Biochemist: A tryptophan on a strand, with acidic loops nearby, marks this site on an NADP-dependent oxidoreductase domain-containing protein from Pseudomonadota. The binder is a nanobody, numbered sequentially rather than by an antibody scheme.

The target is: MRTVTLPDTDLTVSRFVFGTSGLFNVRGRRNRGSLLEEAIARGFTHFDTAPYYGFGHAERDLAPVLARHEHVTVATKVGLHSPGGEAQPTWQVFARKAAGRVVPAISKPSLDFALDRAKRSLDGSLARLGRERVELLLLHEPELALLATDEWLRWLEDCRAAGKVGWFGMAGLPELIAPILNDTPGLGSVLQLADSLDRHEADRALGARAMQITYGYVSAGLQRARHANVPGILAKALERNRTGAVIVSTTRRERLAQYAPIAEPAG

The starting nanobody, our first parent, is: QLQLVESGGGLVQAGGSLRLSCTASGSTIYMGWFRQGPGKEREFVAYIIVSSGRTYYADSVKGRFTISRDNAKNTLYLQMNSLKSEDTAVYYCAARPEGLIFLLVWGKGTRVTVSS

In silico complex, binder last:
Amino acid sequence: MRTVTLPDTDLTVSRFVFGTSGLFNVRGRRNRGSLLEEAIARGFTHFDTAPYYGFGHAERDLAPVLARHEHVTVATKVGLHSPGGEAQPTWQVFARKAAGRVVPAISKPSLDFALDRAKRSLDGSLARLGRERVELLLLHEPELALLATDEWLRWLEDCRAAGKVGWFGMAGLPELIAPILNDTPGLGSVLQLADSLDRHEADRALGARAMQITYGYVSAGLQRARHANVPGILAKALERNRTGAVIVSTTRRERLAQYAPIAEPAG
Amino acid sequence: QLQLVESGGGLVQAGGSLRLSCTASGSTIYMGWFRQGPGKEREFVAYIIVSSGRTYYADSVKGRFTISRDNAKNTLYLQMNSLKSEDTAVYYCAARPEGLIFLLVWGKGTRVTVSS
Repeated sequence: MRTVTLPDTDLTVSRFVFGTSGLFNVRGRRNRGSLLEEAIARGFTHFDTAPYYGFGHAERDLAPVLARHEHVTVATKVGLHSPGGEAQPTWQVFARKAAGRVVPAISKPSLDFALDRAKRSLDGSLARLGRERVELLLLHEPELALLATDEWLRWLEDCRAAGKVGWFGMAGLPELIAPILNDTPGLGSVLQLADSLDRHEADRALGARAMQITYGYVSAGLQRARHANVPGILAKALERNRTGAVIVSTTRRERLAQYAPIAEPAG
Repeated sequence: QLQLVESGGGLVQAGGSLRLSCTASGSTIYMGWFRQGPGKEREFVAYIIVSSGRTYYADSVKGRFTISRDNAKNTLYLQMNSLKSEDTAVYYCAARPEGLIFLLVWGKGTRVTVSS
């Protein structure tokens, strides 16, 4: 698989990033680990996770895979929290998700950008990942009104200085991230932006910046395109994001086999 | 090994200006300044991304300090204008060697004292 160094960084990633938001939908820890190993075998070198994904279980599933493959890099997030926390056993997560089908508040995440909670969240993520440091830490769906931006920048720079975090930035909707960039540009060293082929949402936050990480092309295409061709959407997404990487999320090995060649070198 | 050599610290009156310099012995992707005031935690001041020239500032120095770099000399500068007593600190140059994503190399520091 082709690799790219994200603009304005020294972080080199595969042109497709493996998204783990749906990983917990794969039944059984062994099957989830096997899917992650298959992604690495197909040339994925960068994995995108968050504490909220599987209520901590996506990060836990990554730990043994990251330990076996020292060249693989990881992004995690801070600010979006699992209902009941990230220490819940598998059966409790399933029970909570099932109950949430009837009473949605039981399974609804919460946004909280209190700095003390963020510090504990990062420590929790490092423990679940089996890591002392992460290559990329992203604020998860931040909004300007929720942030003490100067205090966050100071903390994140301290994390960088300590070698706890390689790079940091923000992940989410361009219309919510753009005001934060205007207020405190230093929080946007790396941007992971929602985007689509028909609406180009990422442009609202980028200005003159080159794209780094983008996501959401397949979901948008399936919702709005009449005869959506997922491999075709992904090929066009790589053309749109020429300078960076596109997140791919799948729970099926056959789809990894179908998608990975799209990001292979031409020729 | 990457080495950083700072200079330009000294005593200055409030409202005055100073220019700090930091020369790096090798390739870097990130260069910046941190400072530590008396009895305070070390804090971020400003940094520059070498490849793009993009600059970023702590809120406390925005509009007063300017970070810049001479690529040919591999030298980082911090122009400090409108100095205040709270700017009194040891200023540290920091840089990331290219390809060592978790390593930040530090200079020995240069003292800036702002008298009222």

Structural biologist: Every structure and binding effect we discuss is inferred by computation, not observed.

Biochemist: If we make I49R in the nanobody, do we lose predicted affinity?

Structural biologist: Yes, predicted affinity falls sharply. I49 rests against the target's D8 and that tryptophan, W167. With arginine, the nanobody has no reliable placement. Despite the nearby aspartate, this spot seems to suit a compact hydrophobic side chain.

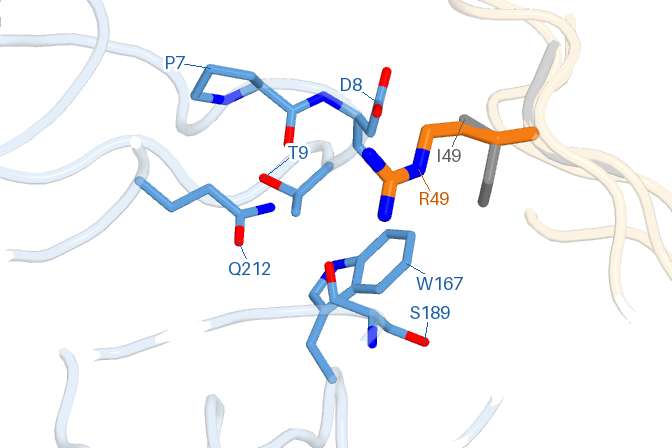
I49R overlaid on the parent's pose, with the old side chain gray, the new one orange and target residues, including D8 and W167, blue. These views use one predicted model apiece and draw its polar contacts as dashes; the text goes by what most predictions agree on, which may be fewer bonds.

Biochemist: Would R96L be expected to bind less well than the parent?

Structural biologist: Yes, much weaker binding is predicted. R96 forms a salt bridge with target D10, hydrogen-bonds to the G166 backbone and lies against W167, though near the like-charged R160. Leucine offers neither polar interaction, which may be why no dependable complex emerges.

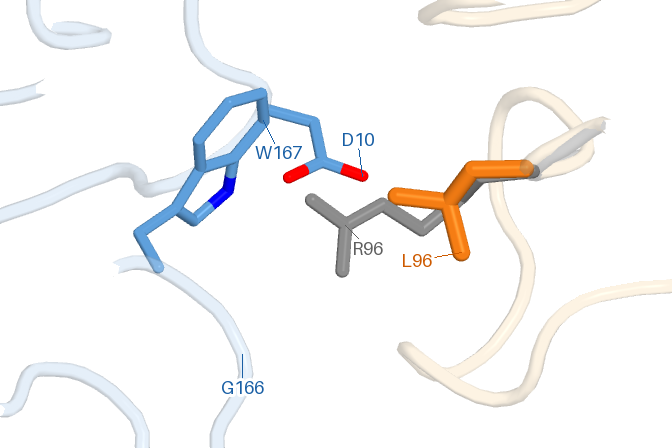
R96L overlaid on the parent's pose, beside target D10, G166 and W167.

Biochemist: Is S52D a gain, a loss or neutral for binding?

Structural biologist: A large predicted loss. S52 hydrogen-bonds to target D8, whereas the variant's docking is uncertain. Bringing two carboxylates together probably replaces that bond with repulsion.

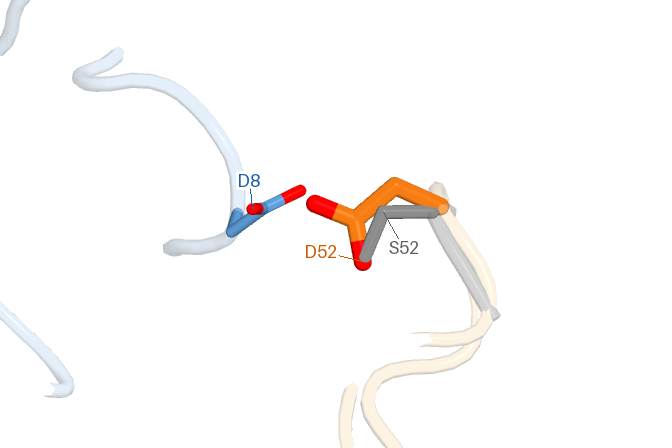
S52D overlaid on the parent's pose, beside target D8.

Biochemist: Does L100Y cost us computed affinity?

Structural biologist: Yes, a great deal in the prediction. L100 only grazes target D10, yet tyrosine leaves the binding mode unresolved. So slight a contact doesn't explain the result.

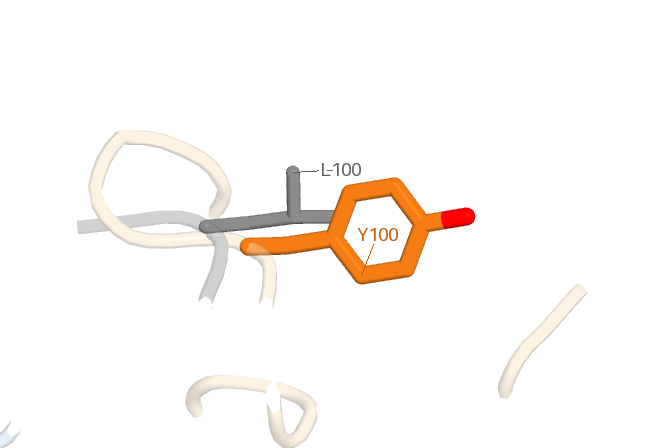
L100Y overlaid on the parent's pose, with no target residue close enough to draw.

Biochemist: Is weaker binding predicted for I101T?

Structural biologist: Yes, it is expected to bind far less well. I101 nestles among target D10, L11, E135, G166 and W167, and the variant finds no convincing fit. Threonine is smaller and more polar, so it presumably fills that space poorly.

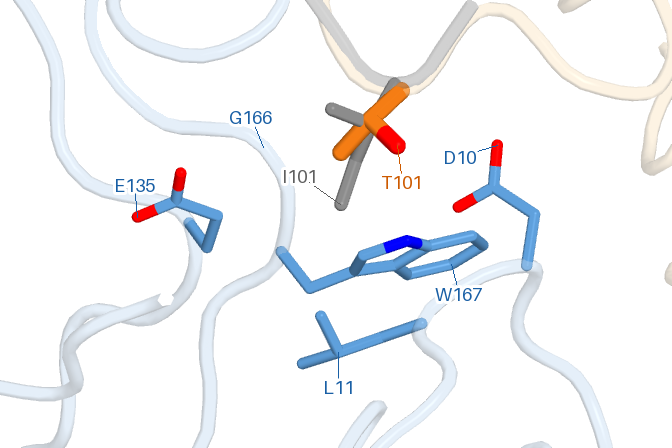
I101T among target D10, L11, E135, G166 and W167.

Biochemist: How would you label L100R: gain, loss or neutral?

Structural biologist: A predicted gain, and this variant becomes the parent. Arginine just brushes target D10, as leucine does, so direct contacts don't account for it. Longer-range attraction to the acidic loop is possible, and is something neither leucine nor tyrosine offers.

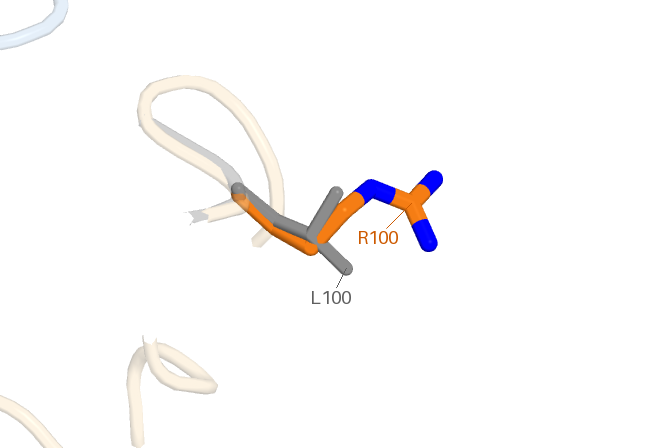
L100R, with no target residue close enough to draw.

Biochemist: If we add I29E to that parent, does modelled affinity drop?

Structural biologist: Yes, computed affinity drops steeply. I29 sits against target T9, D10 and W167; with glutamate, no trustworthy arrangement appears. The substitution likely sacrifices hydrophobic contact with the tryptophan while putting negative charge beside D10.

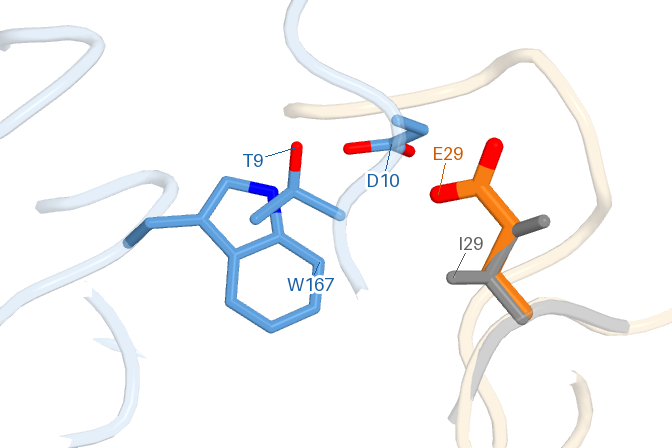
I29E overlaid on the parent's pose, near target T9, D10 and W167.

Biochemist: Would Y56L be expected to weaken binding?

Structural biologist: Yes, it is predicted to weaken greatly. Y56 lies on target P185 and G186, and the leucine variant cannot be placed with confidence. A flat ring probably covers proline and glycine better than a branched side chain can.

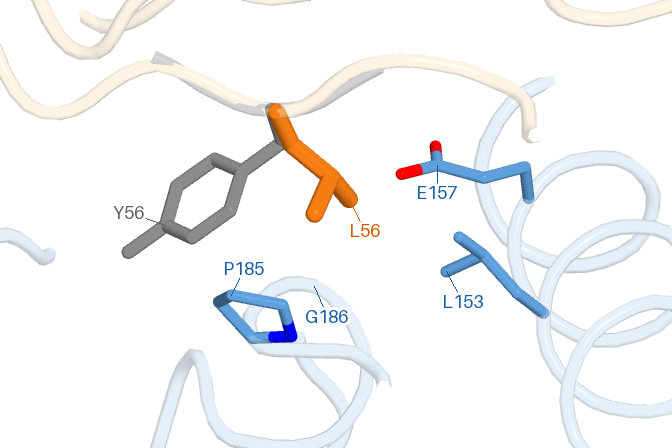
Y56L overlaid on the parent's pose, with target L153, E157, P185 and G186.

Biochemist: Gain, loss or neutral for R96S?

Structural biologist: A heavy loss in modelled binding. Serine is uncharged and presumably too short to reproduce arginine's contacts with target D10, G166 and W167, and the complex becomes ill-defined. A small polar residue apparently serves no better than leucine.

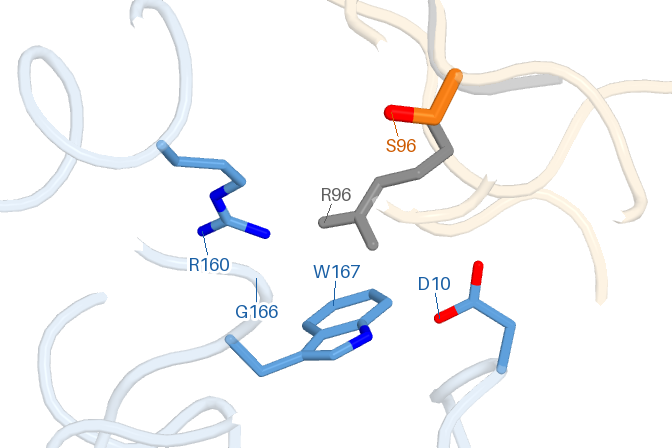
R96S overlaid on the parent's pose, with target D10, R160, G166 and W167.

Biochemist: Do we lose computed affinity with S52V?

Structural biologist: Yes, predicted affinity is far lower. Valine lacks the hydroxyl for bonding to target D8, and no clear binding mode remains. Together with S52D, this suggests the position needs a small hydrogen-bond donor.

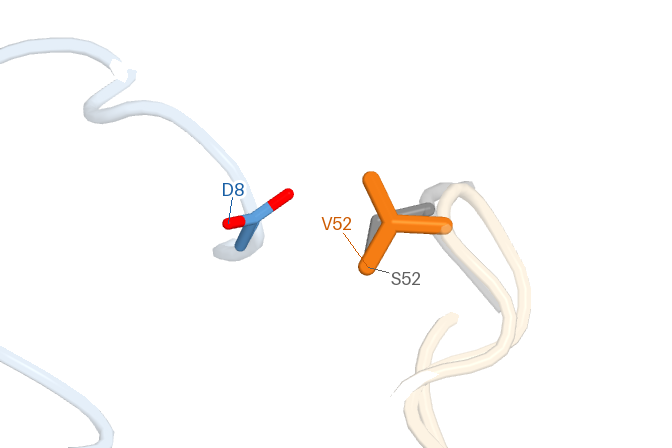
S52V beside target D8.

Biochemist: Is R96K expected to bind less well than the parent?

Structural biologist: No, better binding is predicted, so it joins L100R in the new parent. Lysine stays against target W167 but gives up the D10 salt bridge and G166 hydrogen bond, while escaping the close approach to R160. The backbones of nanobody G99 and R100 now hydrogen-bond to D10, and nanobody I101 loses touch with G166 and W167. Reduced repulsion and the new backbone bonds may outweigh those losses.

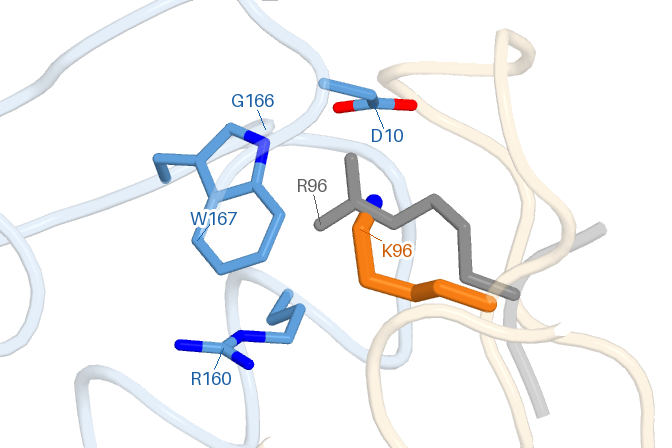
R96K with target D10, R160, G166 and W167.

Biochemist: How would you classify K96D for binding?

Structural biologist: As a large computed loss. K96 leans on target W167, while aspartate gives no credible docking. With leucine, serine and aspartate all faring badly, I infer that this position needs length and positive charge together.

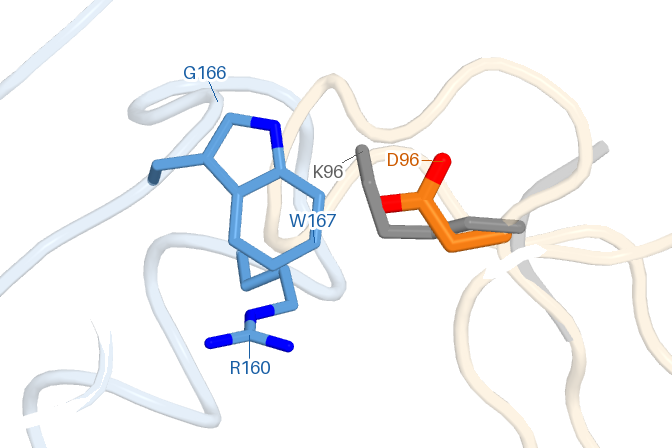
K96D overlaid on the parent's pose, near target R160, G166 and W167.

Biochemist: If we make L104F, does modelled affinity fall?

Structural biologist: No, predicted affinity is about the same, and the parent keeps leucine. L104 touches target A161, and phenylalanine reaches R160 too. Nanobody Y47 gains a hydrogen bond to R160, and nanobody D59 sheds a like-charge encounter with target D150. These changes look helpful, but bring no clear advantage.

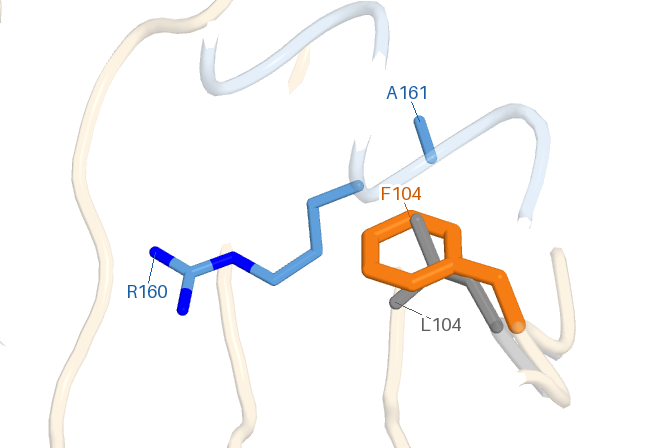
L104F beside target R160 and A161.

Biochemist: Is poorer binding expected from Y30P?

Structural biologist: Yes, much poorer binding is predicted. In the parent, Y30 hydrogen-bonds to target E157 and rests on R160. Proline trades both for contact with W167, which nanobody I49 then no longer touches. Losing the hold on the helix probably matters, and proline may also distort the nanobody's loop.

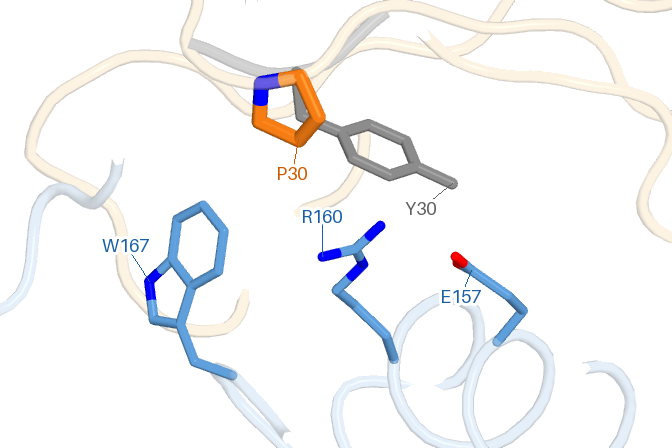
Y30P with target E157, R160 and W167.

Biochemist: Which design comes out best overall?

Structural biologist: The one carrying L100R and R96K. It is predicted to bind far better than the starting nanobody, with a confidently modelled interface.

Its sequence is: QLQLVESGGGLVQAGGSLRLSCTASGSTIYMGWFRQGPGKEREFVAYIIVSSGRTYYADSVKGRFTISRDNAKNTLYLQMNSLKSEDTAVYYCAAKPEGRIFLLVWGKGTRVTVSS

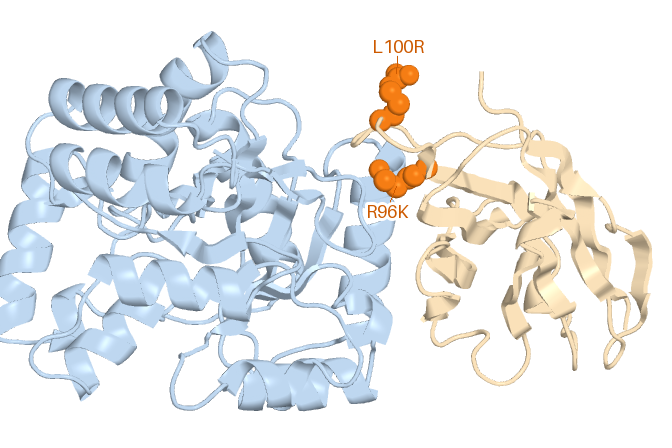
The whole final complex, with the target pale blue, the nanobody pale orange and the R96K and L100R side chains as orange spheres.

Biochemist: So what does this target want from a binder?

Structural biologist: The predictions favor hydrophobic side chains around target W167 and the loop from D8 to L11, supplied by nanobody I29, I49 and I101. They also favor hydrogen-bond donors for that loop's aspartates: a small hydroxyl at nanobody position 52 for D8, and the backbone at 99 and 100 for D10. Position 96 does best with a long, positive side chain, lysine ahead of arginine, while arginine leads at 100 for less certain reasons.

Farther out, they favor nanobody tyrosines at 30, against target E157 and R160, and at 56, over P185 and G186. Nanobody F102 also lies against the target around V134 and V165, though no variant tests it, and position 104 accepts leucine or phenylalanine.

They disfavor acidic residues facing target D8 or D10, charged or polar replacements for the three isoleucines, and leucine or serine at 96. Proline at 30, valine at 52, leucine at 56 and tyrosine at 100 are also predicted to be costly.